Biochemist: What surface does this antibody Fv cover on its target, a cysteine desulfurase from Carnobacteriaceae, or possibly one domain of it?

Structural biologist: Mainly two helical stretches and a neighboring strand, with a mix of charged and hydrophobic side chains. Every structure here, and every gain, loss or lack of change in binding, is computed rather than measured.

Biochemist: The target sequence is: MAFETTASLVGSTEKYRLTPNVKKFTLRDNGFEETSSGNYQFIRPLDGSPENKQGIKLKIIVNKDLKTFKMSTTTSNGLRAVNIYTNENFKMSVDKFKFIMDGFIERGVMEKAE

The starting Fv is: VH: QVQLQQSGTELMRPGASVKISCKAFGYTSNSGSFNWMKQRPGQGLDWIGYIIEFLGSATNNRKFKGKATLTVDRSSSTAYMELSSLTSEDSAVYYCARSAGSDTAFAYWGQGTLVTVSA VL: DIVLTQSPTYLAVSLGQRATISCRASESLSDGDIELLHWYQQKPGQPPKLLIYRASNLQSGIPARFSGSGSRTDFTLTINPVETDDVATYYCQQYYNWPITFGSGTKLEIK

The predicted pose of the binder on its target:
Amino acid sequence: MAFETTASLVGSTEKYRLTPNVKKFTLRDNGFEETSSGNYQFIRPLDGSPENKQGIKLKIIVNKDLKTFKMSTTTSNGLRAVNIYTNENFKMSVDKFKFIMDGFIERGVMEKAE
Amino acid sequence: QVQLQQSGTELMRPGASVKISCKAFGYTSNSGSFNWMKQRPGQGLDWIGYIIEFLGSATNNRKFKGKATLTVDRSSSTAYMELSSLTSEDSAVYYCARSAGSDTAFAYWGQGTLVTVSA
Amino acid sequence: DIVLTQSPTYLAVSLGQRATISCRASESLSDGDIELLHWYQQKPGQPPKLLIYRASNLQSGIPARFSGSGSRTDFTLTINPVETDDVATYYCQQYYNWPITFGSGTKLEIK
Repeated sequence: MAFETTASLVGSTEKYRLTPNVKKFTLRDNGFEETSSGNYQFIRPLDGSPENKQGIKLKIIVNKDLKTFKMSTTTSNGLRAVNIYTNENFKMSVDKFKFIMDGFIERGVMEKAE
Repeated sequence: QVQLQQSGTELMRPGASVKISCKAFGYTSNSGSFNWMKQRPGQGLDWIGYIIEFLGSATNNRKFKGKATLTVDRSSSTAYMELSSLTSEDSAVYYCARSAGSDTAFAYWGQGTLVTVSA
Repeated sequence: DIVLTQSPTYLAVSLGQRATISCRASESLSDGDIELLHWYQQKPGQPPKLLIYRASNLQSGIPARFSGSGSRTDFTLTINPVETDDVATYYCQQYYNWPITFGSGTKLEIK
């Protein structure tokens, strides 16, 4: 998966872009952590269940250029991609993803793309 | 306009734990994060950490890792800080603060909570 | 950690004169054209009060006799003219990198 100016999760029609001129401090304020390569990483479980049978995580990586990013949903260890739109059992994960992205839009981190 | 109301003075013994609260009043579209600061008498300010309200995730200054635990209740717009294993070094006024926008300048401050730890 | 060095530690100024408070950062606080340095006033028994954000922007409700300037590592808070209500301790605070840090403070007095 490559860094792009717009991104969507596999199985989704909703595309997002970073807010133009987003700053490092904006990302850090919103739960992103700087990686050793200078990128910014946001990782969040997408279900609230303590059992977490499927262990779905949202991973968003913003390139150090602050213009391109990528995002995916994975297993709990981060090694395998999961398509959360293939199965109605993932509805809570989809709902939480949308809640998170709506928060980022409200706080000026991201925008919806066309 | 946001107002922050903190819980009252705490008189504590060494080794105990204390949980102080910060409740936000007023409505703003940018209800970003609660920040916590420590100030010992006659001294400057130390940033303890912050918690992002809509995510419930916290980041602590490594200086306070293991000392301070930050939580938030989104339904009541109340942030909490728990200080564990109290010592006399923890005696201070503790402030919560929020920004007015995305720029992290702290425009809104609670009134402070005095914690005193004595044998 | 970014160290903010304020000078002077204590400042005595005659009523109606200019007060100048310096804050020097151990590394640049610039993110593009934005300076991530803020100024606060604190009176005894009160929480800090935001005066200036992003080096030079006056916070709503703060008198125009407060101003800020500077870039990168060197920043200045200016109070002109100084009034009796300005007796307080002043702090700079950086947001460039975690942990967030504050200067050690400058106590302003009327002489």

Numbering runs sequentially along each chain, with no antibody scheme. Estimate how heavy-chain N30V/G32D/S57D with light-chain Y95L affects binding.

Structural biologist: It likely impairs it severely. In the parent, heavy-chain S57 in CDR-H2 hydrogen-bonds to target R44, while light-chain Y95 in CDR-L3 lies against target F25 and D29 and hydrogen-bonds to the latter. The two CDR-H1 positions make little contact. Leucine cannot keep tyrosine's hydrogen bond, but the variant has no reliable placement, so the cause stays open.

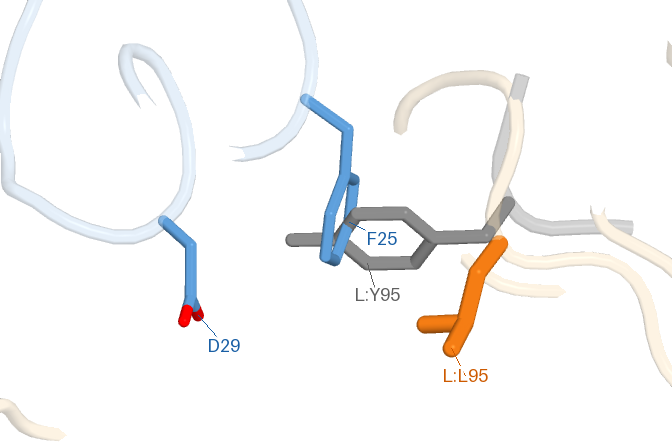
Light-chain Y95L beside target F25 and D29, with the old side chain gray, the new one orange and target residues blue. Here and below, any dashes link polar atoms that lie close in one sampled model; some don't hold up in repeat predictions, and the text doesn't count them.

Biochemist: How does predicted binding shift, if at all, with heavy-chain F54W/S57E and light-chain D31W/I34L?

Structural biologist: It is predicted to shift far downward. Heavy-chain F54 in CDR-H2 nestles against target F99, I100, G103, F104 and R107, and light-chain I34 in CDR-L1 rests on target K23 and F25. Tryptophan might crowd the F54 site, but with no trustworthy pose I cannot separate that from the other replacements.

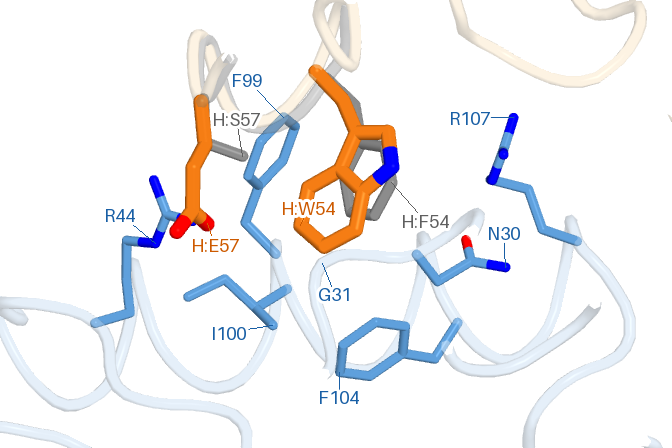
Heavy-chain F54W/S57E overlaid on the parent's pose, near target R44, F99, I100, F104 and R107.

Biochemist: Relative to the parent, would heavy-chain S31T/G32E/Y50F with light-chain L36F be expected to raise or lower binding?

Structural biologist: Lower it greatly, most likely. Heavy-chain S31 and G32 only graze target R107. Heavy-chain Y50 in CDR-H2 hydrogen-bonds to the backbone of target R28, and light-chain L36 in CDR-L1 contacts target F25. Losing the tyrosine hydroxyl or adding bulk could hurt, though the modelled complex is too uncertain to tell.

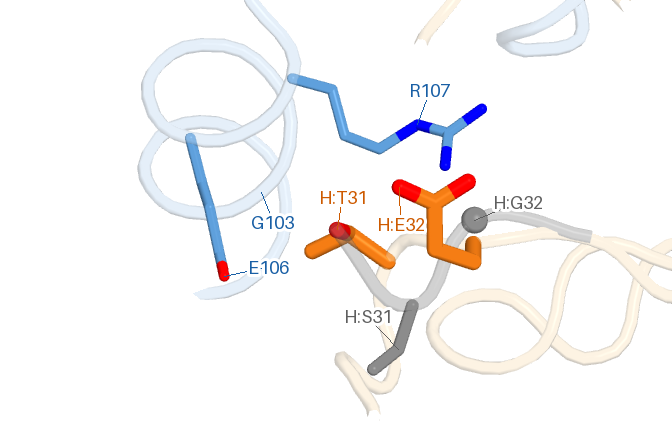
Heavy-chain S31T/G32E overlaid on the parent's pose, near target G103, E106 and R107.

Biochemist: What is your estimate for light-chain D31Q alone?

Structural biologist: It likely impairs binding badly. This CDR-L1 aspartate only brushes target K23, K24 and F25, yet the variant has no dependable pose. Such slight contacts don't explain the result. I infer that a negative charge near those lysines may matter.

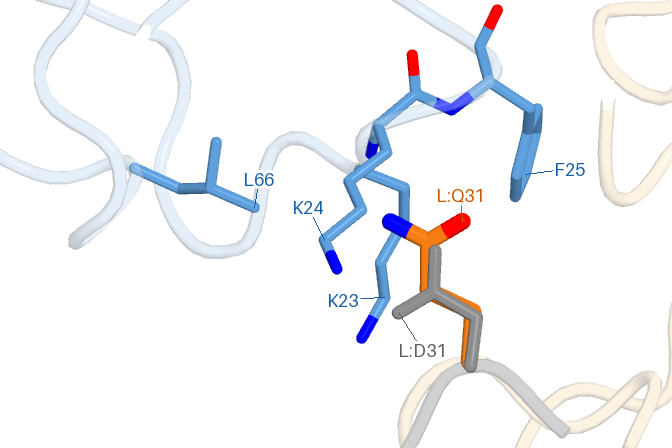
Light-chain D31Q overlaid on the parent's pose, near target K23, K24 and F25.

Biochemist: Can you tell me how modelled binding shifts with light-chain Y95H?

Structural biologist: It shifts upward in the prediction, and this variant becomes the parent. Histidine gives up tyrosine's contact with target F25 but still touches and hydrogen-bonds to target D29, and its backbone now bonds to target R28. Elsewhere, heavy-chain S31 gains a hydrogen bond to target E106. The smaller polar ring may let the Fv settle more favorably.

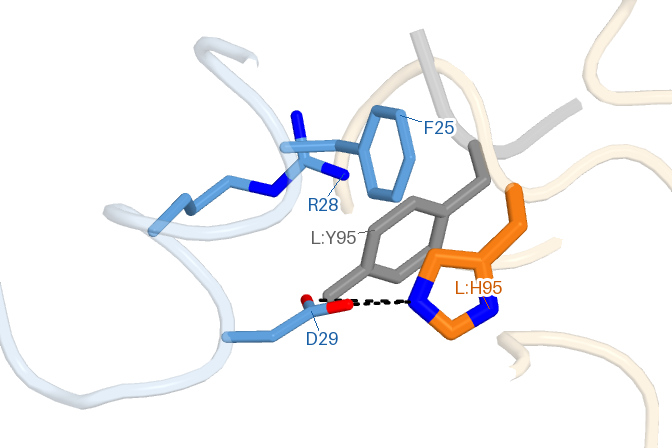
Light-chain Y95H with target F25, R28 and D29.

Biochemist: Is heavy-chain S31A with light-chain D31E/N97D/W98Y expected to raise or lower binding?

Structural biologist: Raise it, most likely, and all four carry forward. Light-chain E31 keeps the charge and reaches farther, hydrogen-bonding to the backbone of target K24 and F25. In CDR-L3, Y98 lies against target R28 as tryptophan does and adds a hydrogen bond to target D29, while D97 stays marginal.

Heavy-chain A31 loses serine's bond to target E106 and its contact with G103, but keeps its backbone bond to R107. Heavy-chain L55 gains contact with target I100, and Y50 loses a bond to the target D29 backbone. The new light-chain bonds plausibly help, but no replacement is isolated.

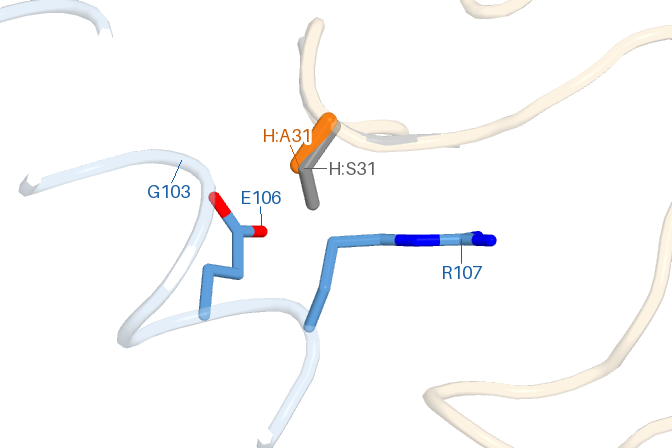
Heavy-chain S31A with target G103, E106 and R107.

Biochemist: Estimate the effect of heavy-chain L55I with light-chain G32E/I34S/Y98F.

Structural biologist: It likely weakens binding a great deal. Heavy-chain I55 in CDR-H2 retains leucine's contacts with target F42 and R44 but misses I100. Light-chain S34 loses isoleucine's packing against target K23 and F25, F98 lacks the hydroxyl that bonds to target D29, and E32 hardly reaches the target. The lost packing and hydrogen bond may share the blame.

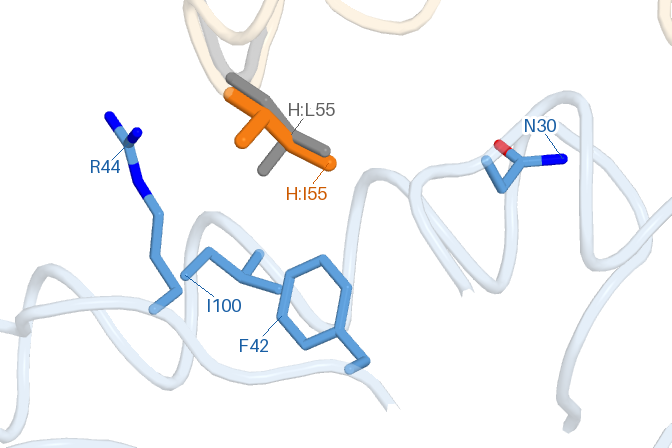
Heavy-chain L55I with target N30, F42, R44 and I100.

Biochemist: Does predicted binding shift with heavy-chain I52L/G56E/S99E and light-chain Y96L?

Structural biologist: It is computed to shift upward, making this the new parent. Heavy-chain E99 in CDR-H3 forms a salt bridge with target R107, where serine has no lasting contact. In CDR-H2, L52 keeps the contact with target N30 and also reaches R107, while E56 stays clear of the target. Light-chain L96 preserves a backbone bond to target R28, which needs no particular side chain.

Heavy-chain Y50 switches its bond from the backbone of target R28 to that of D29, and light-chain H95 stops packing against D29. Better engagement of R107 is a plausible explanation, though the four replacements come together.

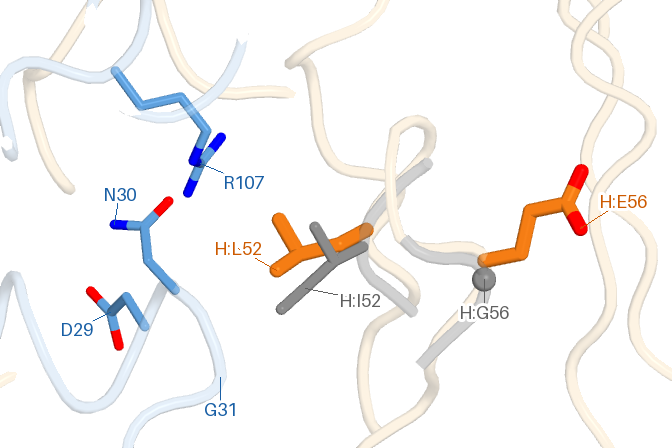
Heavy-chain I52L/G56E with target D29, N30, G31 and R107.

Biochemist: Against that parent, would heavy-chain A31S/L52I with light-chain E31D/Y98W be predicted to raise or lower binding?

Structural biologist: Lower it, most likely. All four restore starting residues. Heavy-chain I52 loses target R107, light-chain D31 loses the bonds to the target K24 and F25 backbone, and W98 loses the bond to target D29. Heavy-chain S31 regains its bond to target E106, light-chain H95 packs against target D29 again, and D97 forms a salt bridge with target R28, but these apparently fail to compensate.

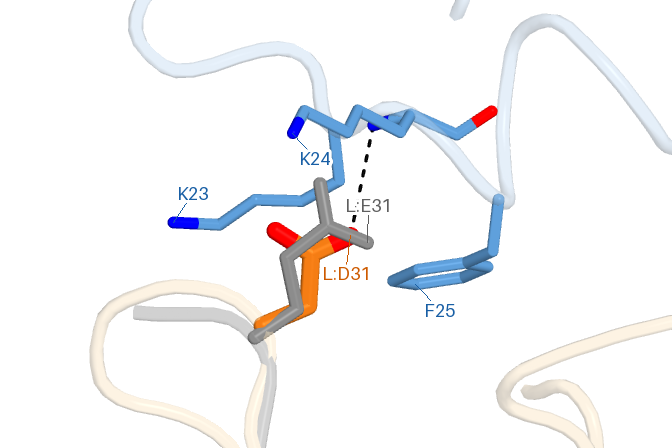
Light-chain E31D with target K23, K24 and F25.

Biochemist: How do you estimate heavy-chain F54E affects binding?

Structural biologist: It likely impairs it sharply. Glutamate forms a salt bridge with target R107 and still touches F99 and I100, but loses G103 and F104. Heavy-chain S29 and A31 also lose their hold on target E106, and A31 its bond to R107. I infer that a salt bridge cannot repay the cost of putting a charge in place of a ring on this largely hydrophobic patch.

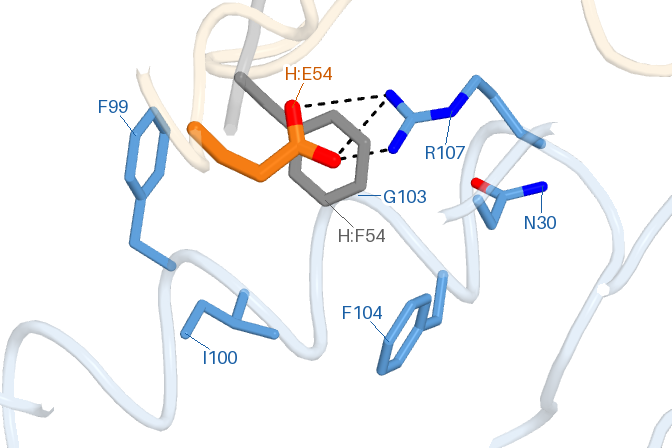
Heavy-chain F54E with target F99, I100, G103, F104 and R107.

Biochemist: Which way, if any, does computed binding shift with heavy-chain G32K/Y50T and light-chain H95Y/Y98L?

Structural biologist: Downward, by the prediction. Heavy-chain T50 loses tyrosine's packing and hydrogen bond at target D29, and light-chain L98 still touches target R28 but cannot bond to D29. Light-chain Y95 keeps the hydrogen bonds seen with histidine and packs against D29, while heavy-chain K32 only skims target R107. A weaker grip on D29 may account for the decline.

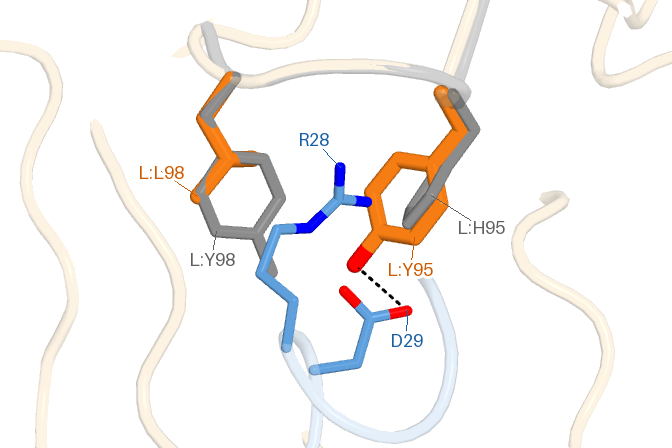
Light-chain H95Y/Y98L with target R28 and D29.

Biochemist: Is heavy-chain Y50I/F54P/S57H with light-chain L36F predicted to raise or lower binding?

Structural biologist: Lower it steeply, most likely. These positions meet target D29, the F99 patch, R44 and F25, respectively. Isoleucine has no hydroxyl, and proline removes an aromatic ring while constraining the loop. The variant cannot be placed with confidence, so these are only possible causes.

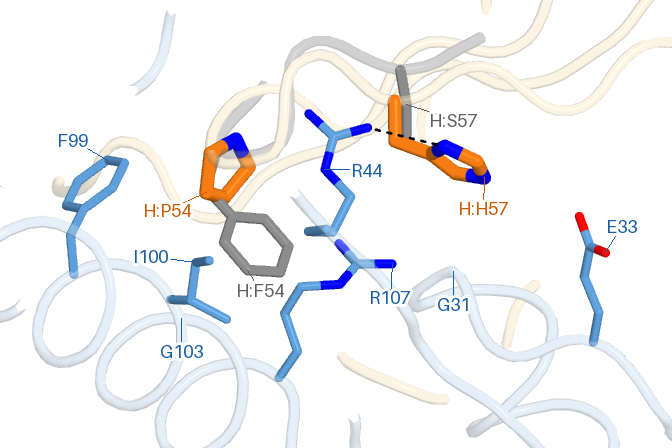
Heavy-chain F54P/S57H overlaid on the parent's pose, near target R44, F99, I100, G103 and R107.

Biochemist: Give me an estimate for heavy-chain Y50R/F54I with light-chain L36P/Y98S.

Structural biologist: It likely impairs binding. Heavy-chain I54 keeps target F99, G103 and F104 but loses I100 and R107, and L55 also slips off I100. Light-chain S98 loses the bond to target D29 and most contact with R28, H95 trades its R28 bond for packing against D29, and P36 still touches target F25. New salt bridges, from heavy-chain R50 to target D29 and light-chain D97 to target R28, seem not to offset the lost aromatic contacts.

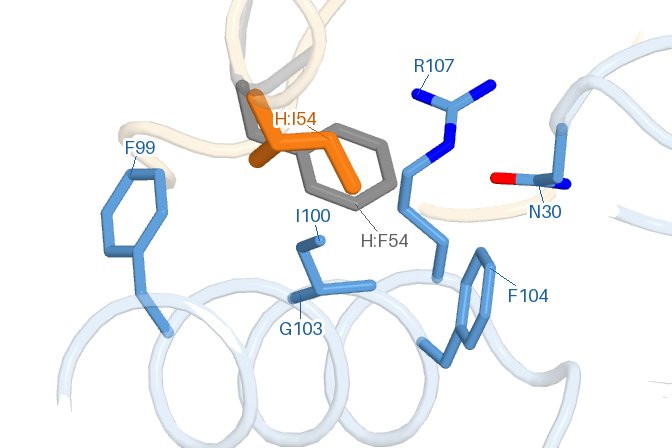
Heavy-chain F54I with target F99, I100, G103, F104 and R107.

Biochemist: Is there any shift with heavy-chain N30K?

Structural biologist: Essentially none is predicted, and the parent stays. The CDR-H1 asparagine rests against target F99, whereas lysine makes no persistent contact, suggesting that this contact contributes little.

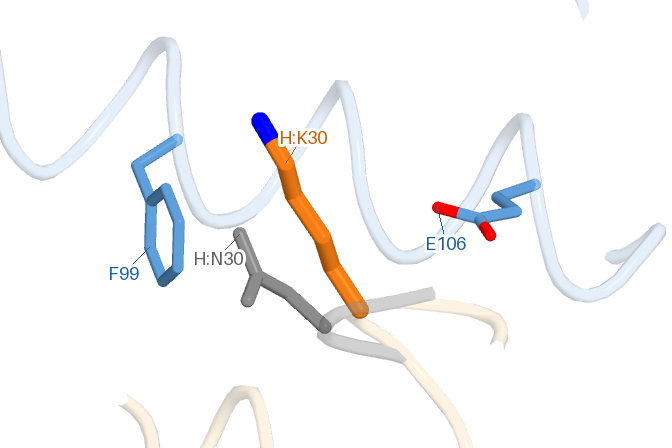
Heavy-chain N30K with target F99 and E106.

Biochemist: Relative to the parent, would heavy-chain L52Y/L55Y with light-chain L36Y/L96D be expected to raise or lower binding?

Structural biologist: Lower it substantially, most likely. Heavy-chain L52 contacts target N30 and R107, L55 contacts target F42 and I100, and light-chain L36 contacts target F25. Tyrosines could overfill these sites, and light-chain D96 puts a charge where the parent bonds to target R28 through its backbone. No credible pose emerges to distinguish these effects.

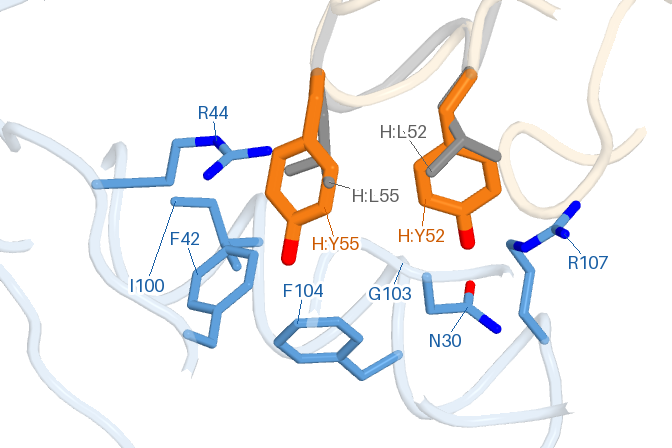
Heavy-chain L52Y/L55Y overlaid on the parent's pose, near target N30, F42, R44, I100 and R107.

Biochemist: Which design comes out best overall?

Structural biologist: The one carrying heavy-chain S31A/I52L/G56E/S99E and light-chain D31E/Y95H/Y96L/N97D/W98Y. It is predicted to bind far better than the start, with a confidently modelled interface.

Its sequence is: VH: QVQLQQSGTELMRPGASVKISCKAFGYTSNAGSFNWMKQRPGQGLDWIGYILEFLESATNNRKFKGKATLTVDRSSSTAYMELSSLTSEDSAVYYCAREAGSDTAFAYWGQGTLVTVSA VL: DIVLTQSPTYLAVSLGQRATISCRASESLSEGDIELLHWYQQKPGQPPKLLIYRASNLQSGIPARFSGSGSRTDFTLTINPVETDDVATYYCQQHLDYPITFGSGTKLEIK

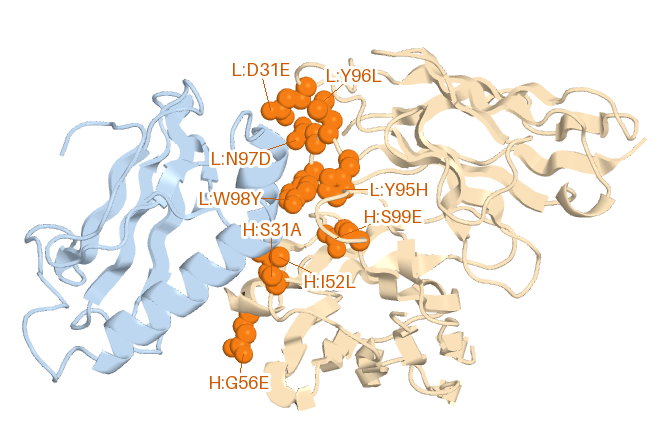
The whole final complex, with the target pale blue, the binder pale orange and side chains that differ from the start as orange spheres.

Biochemist: So what does this target want from a binder?

Structural biologist: The predictions favor phenylalanine at heavy-chain 54, against target F99, I100, G103 and F104. Around it, they favor heavy-chain L52 and E99 engaging target R107, L55 against target F42 and I100, and S57 bonding to target R44. Target R28 and D29 suit polar rings that both pack and hydrogen-bond: heavy-chain Y50 and light-chain H95 and Y98. Target K23 to F25 suits an acidic side chain at light-chain 31, apparently best glutamate, with aliphatic I34 and L36 alongside.

The clearest things to avoid, each seen alone, are glutamate at heavy-chain 54 and glutamine in place of the acid at light-chain 31. Less certainly, since they come in groups, the predictions disfavor removing the tyrosine hydroxyls near target D29, enlarging the interface leucines, or trading aromatic contacts for salt bridges.